A binder for this site on the bacterial large ribosomal subunit protein uL23 has to reconcile two kinds of chemistry. Several aromatic rings and aliphatic side chains offer surface to bury, but among them lie charged residues and loop backbone that give up water reluctantly.

The target sequence is: MKLTNYDIIVRPVITEKTMNQMALRQYTFLVHPDANKSMIKRAIEDIFGVKVEDVKTINYQGKKKRVGMSFGKRPDYKKAIIKLAADSKGIEFFEGFGA

The starting binder, a nanobody, is: EVQLLESGGGLVQPGGSLRLSCAASGFNSRWSYESWVRQAPGKGPEWVSGIDGETGSTYYADSVKGRFTISRDNSKNTLYLQMNSLRAEDTAVYYCAKLLIGLNGEFGSYRGQGTLVTVSS

This is the structural model for those sequences.
């Protein structure tokens, strides 16, 4: 299985909480469930040109939803919390966020 | 290509209201996030509000909660910011911004030219 950086890093997770964490140089992304911490670190560094100090991953079971008189289930997903090295530049994609 | 044009700024008294608009061109993307960012004189940019393009979930900075409402009209591809109970500290140039991930996975960040809001007694 060959995963590109754009397969590994699915999208940002942007909420009020994660916006506050950006001031601490921490960024949250939805990532491919098969990606490990090393793959995520490399992908972030390659995509954004930054230096990553730490990657923390969290696995989530997809939420069940009521659909009429039955239940649906969303796919499981993985989040990654990225902490940048102290001497790294910020992620320009998020410029102006996390004020 | 993404093009963003803000409008609706102006001079308003404290306690007044303004509605900002941002006309945007549509792009094919697998994910997008639209937001308002403001920059007061002599200060850095400050995120104000955002809306997730897939879920429609809205988010607000603490400084504007209860006073500002972000919304989107998909038929017009236009983002709005309704600003009520305006205060002097809301004076800033307001930019609409769009984050997107293209169908090929490329990340893009776009910001308009801005519209000035001045709140003065």
């Amino acid at each position: 299985m060959k995963l590109t950086n754009y397969d590994i890093i699915v999208r940002p997770v942007i909420t009020e909480k994660t916006m506050n964490q950006m001031a601490l140089r921490q960024y949250t992304f939805l990532v491919h469930p098969d990606a490990n911490k090393s793959m995520i670190k490399r992908a972030i560094e390659d995509i954004f040109g930054v230096k990553v100090e730490d990657v923390k991953t969290i696995n989530y079971q997809g939420k069940k939803k009521r659909v009429g008189m039955s239940f649906g289930k969303r796919p499981d997903y993985k989040k990654a919390i990225i902490k940048l090295a102290a001497d790294s530049k910020g992620i320009e994609f998020f410029e102006g966020f996390g004020a | 290509e993404v093009q963003l044009l803000e409008s609706g700024g102006g001079l308003v008294q404290p306690g007044g209201s303004l509605r900002l608009s941002c006309a945007a061109s549509g792009f094919n993307s697998r994910w997008s996030y639209e937001s308002w960012v403001r920059q007061a004189p002599g200060k850095g940019p400050e995120w104000v509000s955002g809306i997730d393009g897939e879920t429609g979930s809205t988010y607000y900075a603490d400084s504007v909660k209860g006073r500002f409402t972000i919304s989107r009209d998909n038929s017009k591809n236009t983002l709005y910011l309704q600003m009520n109970s305006l205060r002097a500290e809301d004076t800033a140039v307001y930019y609409c911004a769009k984050l997107l991930i293209g169908l090929n996975g490329e990340f893009g960040s776009y910001r308009g030219q801005g519209t000035l809001v001045t709140v003065s007694s």

Numbering runs sequentially along each chain and follows no antibody scheme. All structures and effects on binding are computed predictions, not measurements.

The first step combines R30->A in CDR1, P45->Y in the framework and L99->M in CDR3. R30 hydrogen-bonds to the backbone of target Y6 and V10, P45 rests on target G96, and L99 lies against target F93, F94 and F97. The combination is likely a wash, so the starting sequence remains the working design. A30 loses its hold and Y45 only grazes target G98, while M99 keeps the three rings and adds target I14. Gains and losses may cancel.

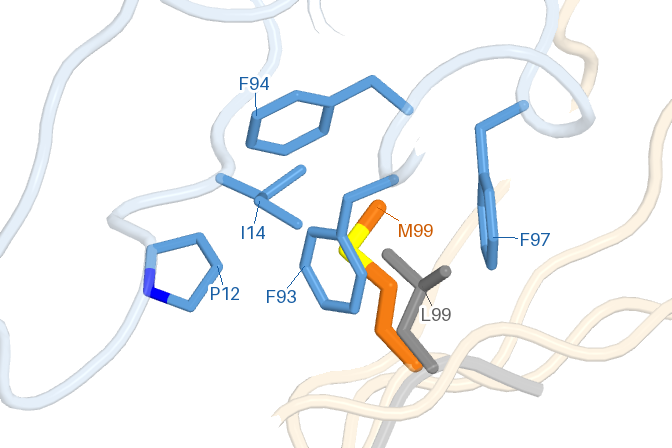
L99->M near target I14, F93, F94 and F97, with the old side chain gray, the new one orange and target residues blue. Throughout, dashed lines are the polar contacts of just the one model drawn; the discussion ignores those that don't recur across predictions.

Next comes G108->E, at a CDR3 glycine that just brushes target F93. Introduced into this binder, it is a predicted improvement for binding, and it is carried forward. The glutamate also only brushes F93. Framework contacts shift, with binder P45 reaching target G98, but nothing in them clearly explains the gain.

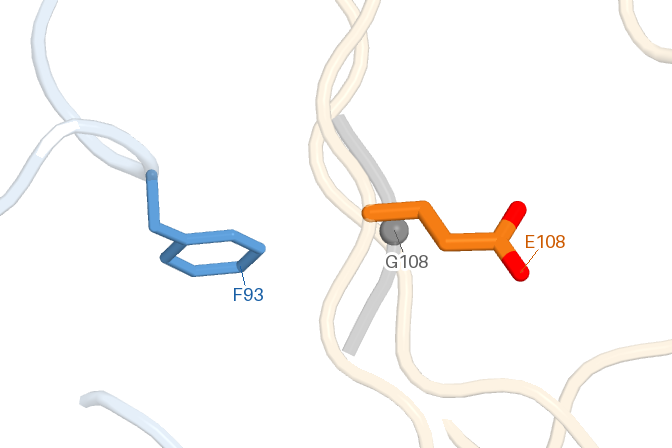
G108->E beside target F93.

I101->V shortens a CDR3 side chain that lies against target R11. Versus the working design, the variant is probably an equally good binder, and it is not adopted. Valine still meets R11, suggesting that isoleucine's extra carbon does little.

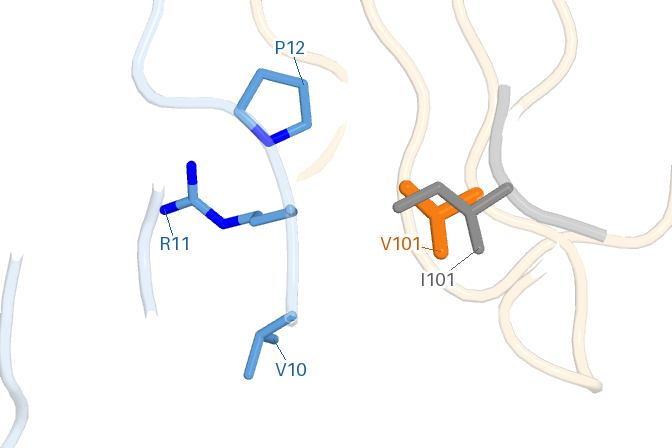
I101->V with target V10, R11 and P12.

W47->L, E54->D and L99->V come together. Framework W47 contacts target E16, M19 and F97, E54 in CDR2 forms a salt bridge with target R11, and L99 sits against its three target phenylalanines. The set is likely a setback and is dropped. L47 retains only M19, D54 loses the salt bridge, and V99 trades target F94 for G96. All three side chains are shorter, so lost reach is plausible, though the blame cannot be divided.

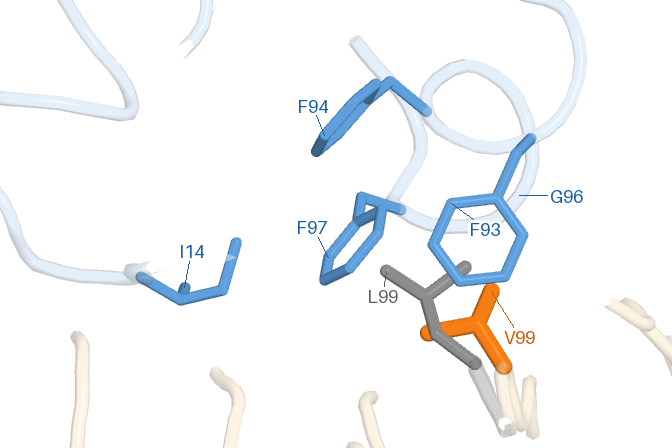
L99->V with target I14, F93, F94, G96 and F97.

The next step makes A97->K, F107->I and S109->R in CDR3. Binder A97 touches target F97, F107 nestles among target P12, I47, F48 and F93, and S109 also meets F93. In this binder, the trio is predicted to be a large setback for binding and is discarded. The variant cannot be placed reliably on the target, so there are no new contacts to read. Two long cations may crowd a hydrophobic surface just as an aromatic ring is withdrawn.

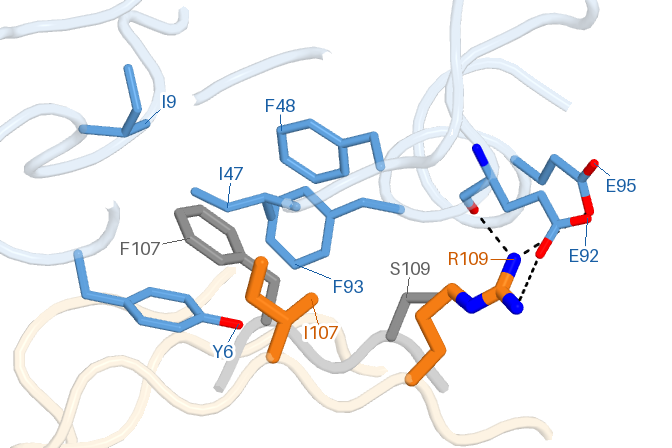
F107->I and S109->R with target residues including I47, F48 and F93.

L99->K, I101->V and E106->R also fall in CDR3. L99 contacts target F93, F94 and F97, I101 meets target R11, and E106 skims target Y6. Against the working design, this variant is predicted to be the stronger binder, and all three substitutions are kept. K99 lies along F93 and F97 and hydrogen-bonds to the backbone of target F93 and E95. V101 stays on R11, and R106 has no lasting contact. Lysine's hydrocarbon stem and amino tip seem suited to rings bordered by carbonyls, but this step alone cannot assign credit.

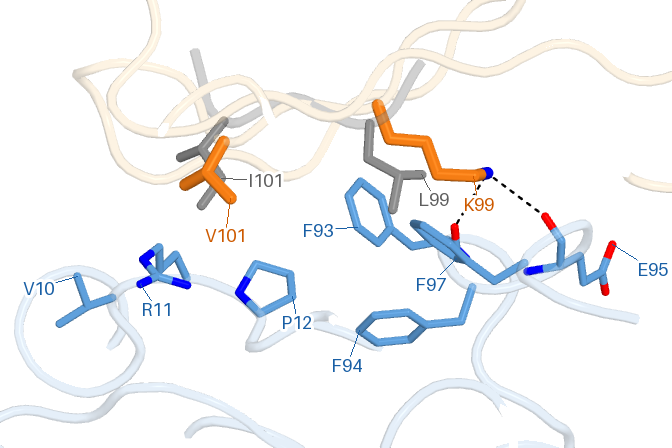
L99->K and I101->V with target residues including R11, F93, E95 and F97.

F107->R replaces a ring now surrounded by target I9, P12, F29, I47, F48 and F93. It is likely a large setback, and phenylalanine stays. Arginine keeps the latter three contacts and hydrogen-bonds to the I47 backbone, but loses I9, P12 and F29. That bond presumably cannot pay for putting a charge in a hydrophobic pocket and filling it less well.

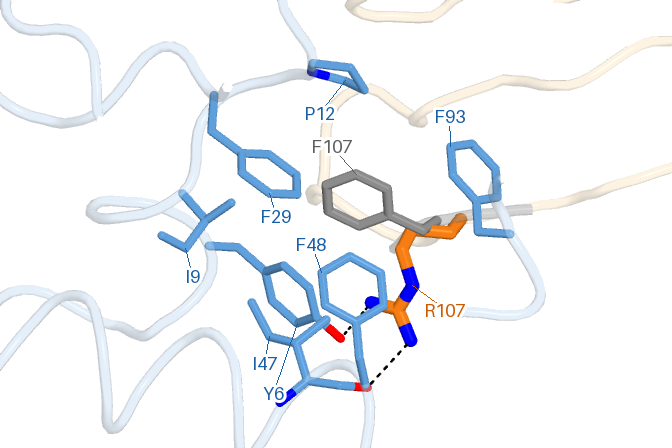
F107->R among target Y6, I9, P12, F29, I47, F48 and F93.

G105->P alters a CDR3 glycine in glancing contact with target Y6. Introduced here, it is a computed setback for binding and is not kept. Proline finds no steady partner, and binder F107 gains target Y6 while losing F29. The loop may need a backbone shape that glycine adopts more easily.

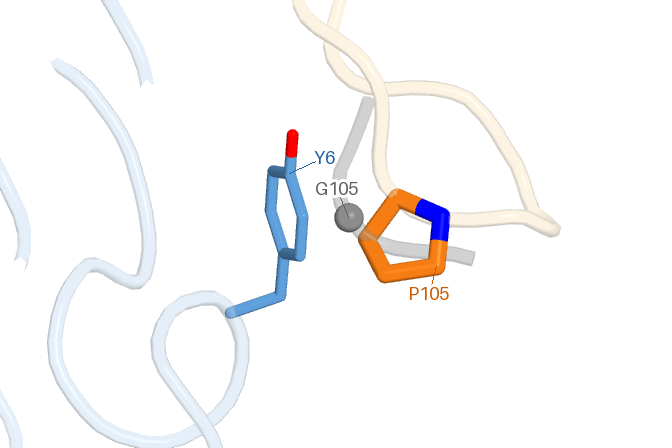
G105->P beside target Y6.

G53->L adds a side chain at a CDR2 position with no persistent target contact. Versus the working design, the variant is expected to bind more strongly, and it takes over. Leucine makes no persistent contact either. Elsewhere, binder R30 settles against target V10 and binder Y33 leaves target I14. The effect may be indirect, and the contacts do not explain it.

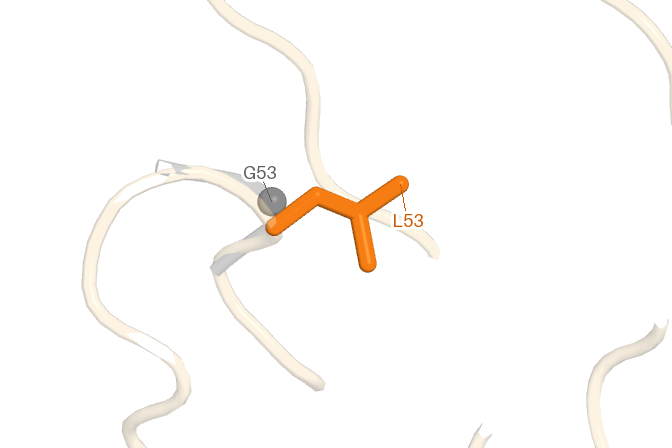
G53->L, with no target residue near enough to be drawn.

R30->E, G105->M and F107->W follow. R30 now hydrogen-bonds to the backbone of target Y6, I9 and V10, G105 grazes Y6, and F107 occupies its hydrophobic pocket. Together they are likely a setback, and none is retained. E30 falls out of contact, as might be expected of a side chain that cannot donate hydrogen bonds to carbonyls. M105 leans on Y6, and W107 stays in the pocket, exchanging target I47 for R11. Tryptophan's own effect is not separable.

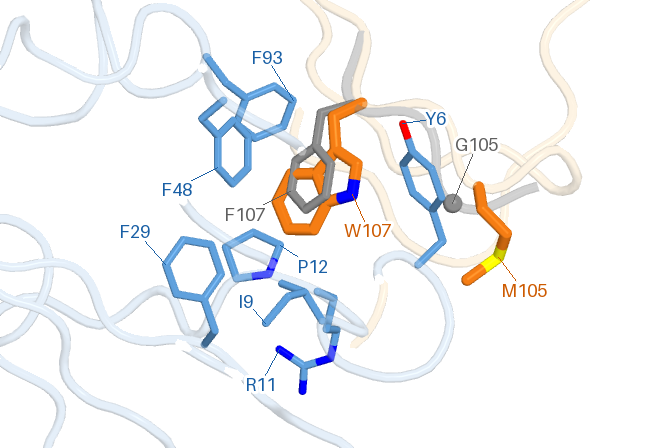
F107->W and G105->M with target residues including Y6, R11, F29, F48 and F93.

G105->M is then tried alone, replacing the glycine that skirts target Y6. In this binder it is a predicted setback for binding, so glycine remains. Methionine makes fuller contact with Y6, but binder R30 loses its hydrogen bond to that residue and its packing against target V10. Since proline also fares worse, glycine's small size or backbone freedom probably matters more than added contact.

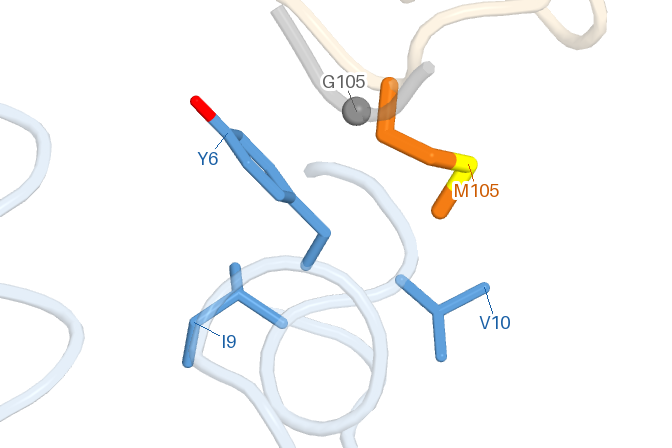
G105->M with target Y6, I9 and V10.

D52->P changes a CDR2 aspartate that only just reaches target I14. Compared with the working design, the variant is probably an equally good binder, and aspartate is retained. Proline sits against I14, but binder Y59 loses both its packing and its backbone hydrogen bond there, which looks like an even trade.

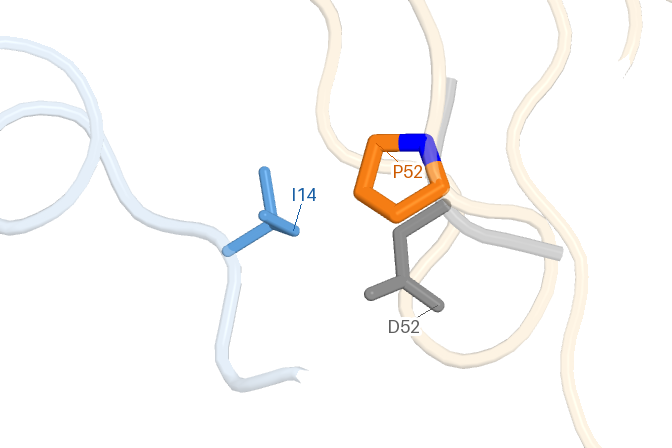
D52->P beside target I14.

Another step joins R30->K, K99->L and E108->Q. R30 bonds to the target backbone at Y6, I9 and V10, K99 does so at F93 and E95, and E108 lightly touches F93. The combination is likely a setback and is set aside. K30 holds no steady contact, L99 covers target F93, F94 and F97 without hydrogen bonds, and Q108 remains peripheral. Losing both sets of backbone bonds is a plausible cause.

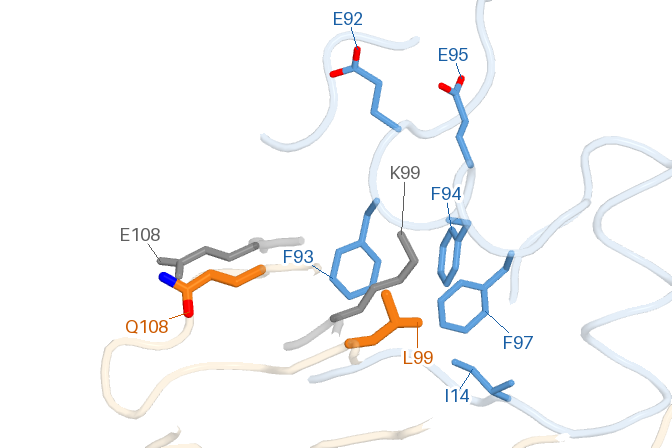
K99->L and E108->Q with target residues including F93, F94, E95 and F97.

W47->V, E54->W and L103->N span framework, CDR2 and CDR3. W47 now rests on target F97 and G98, E54 pairs with target R11, and L103 has no regular partner. Introduced together, they are a modelled setback for binding and are not carried on. V47 contacts target G96, F97 and G98, W54 lies against R11 without a salt bridge, and N103 stays unengaged. Binder Y59 also shifts from target I14 and T15 toward the target's C-terminus. Either that shift or the lost charge pair could contribute.

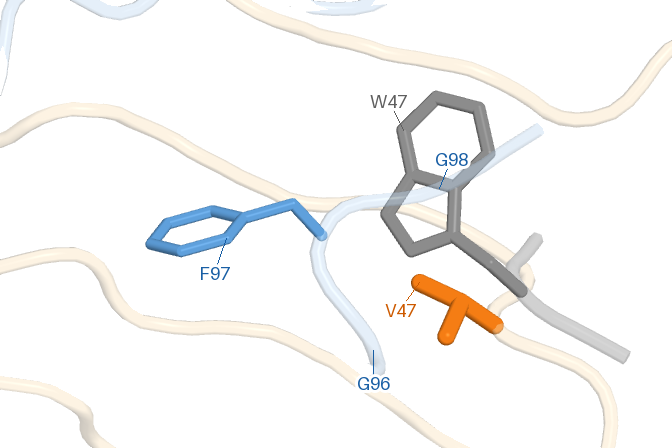
W47->V with target G96, F97 and G98.

R30->G, E54->D and E108->R change, respectively, the residues bonded to the target backbone around V10, paired with target R11 and brushing target F93. Versus the working design, the variant is predicted to be the weaker binder and is dropped. G30 loses contact, D54 scarcely reaches R11, and R108 still only brushes F93. The missing polar interactions may account for this, although the charge reversal could matter too.

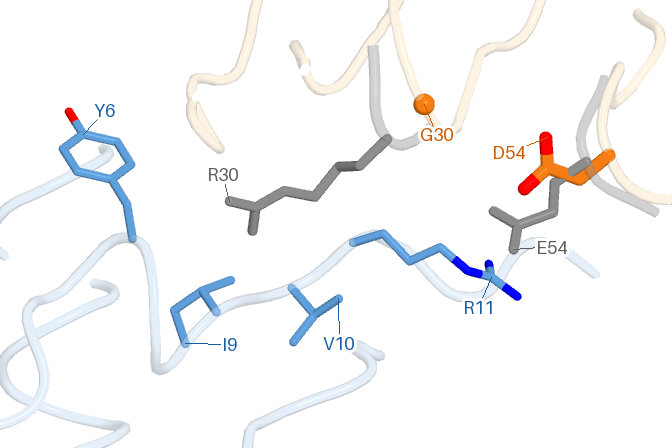
R30->G and E54->D with target Y6, I9, V10 and R11.

K99->L on its own restores the starting residue where lysine lies along target F93 and F97 and bonds to the backbone of F93 and E95. It is likely a setback, and lysine stays. Leucine adds target F94 but cannot make the hydrogen bonds, and binder W31 loses both F93 and F97. This isolates a preference for lysine over leucine, probably owing to its polar tip.

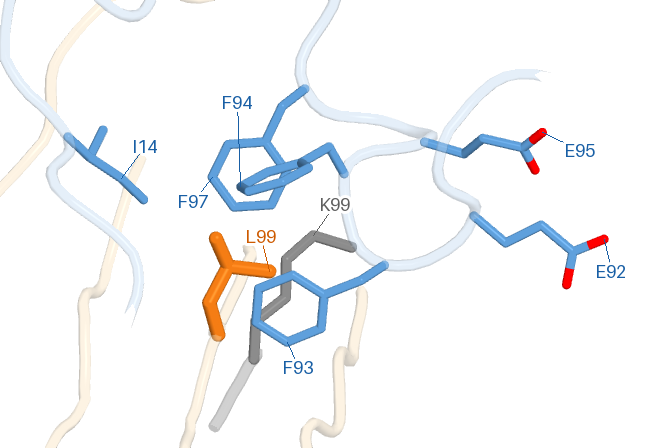
K99->L with target I14, E92, F93, F94, E95 and F97.

The best design overall carries G53->L, L99->K, I101->V, E106->R and G108->E. It is predicted to bind far better than the start, with a confidently modelled interface.

Its sequence is: EVQLLESGGGLVQPGGSLRLSCAASGFNSRWSYESWVRQAPGKGPEWVSGIDLETGSTYYADSVKGRFTISRDNSKNTLYLQMNSLRAEDTAVYYCAKKLVGLNGRFESYRGQGTLVTVSS

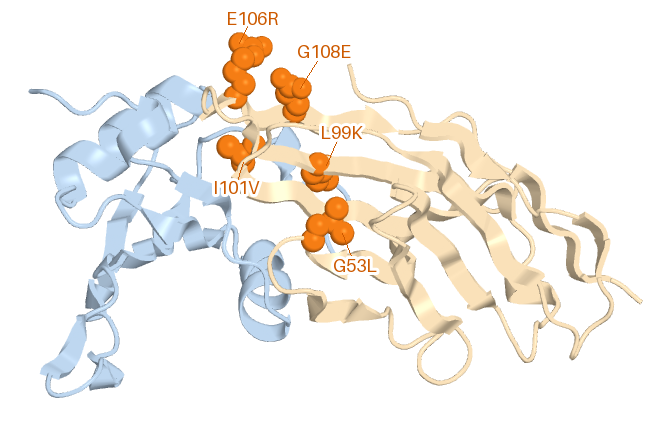
The final complex, with the target pale blue, the binder pale orange and side chains that differ from the start as orange spheres.

The predictions favor a binder that covers this target's hydrophobic patches while satisfying the backbone beside them. Binder position 107 suits phenylalanine, set among target I9, P12, F29, I47, F48 and F93. Position 99 suits lysine, which both lies against rings and donates hydrogen bonds. The binder's aromatic W31, Y33, W47 and Y59 complete the cover around target I14 and F97. Arginine at 30 for the target backbone, glutamate at 54 for target R11 and tryptophan at 47 look worth keeping, though they change only in combinations, and one set lacking R30 comes out even.

Valine or isoleucine serves at binder position 101, while leucine at 53 and glutamate at 108 are favored for reasons the contacts leave open. The predictions argue against arginine in the pocket at 107, proline or methionine in place of glycine at 105, and giving up the hydrogen bonds at 99 for purely hydrophobic contact.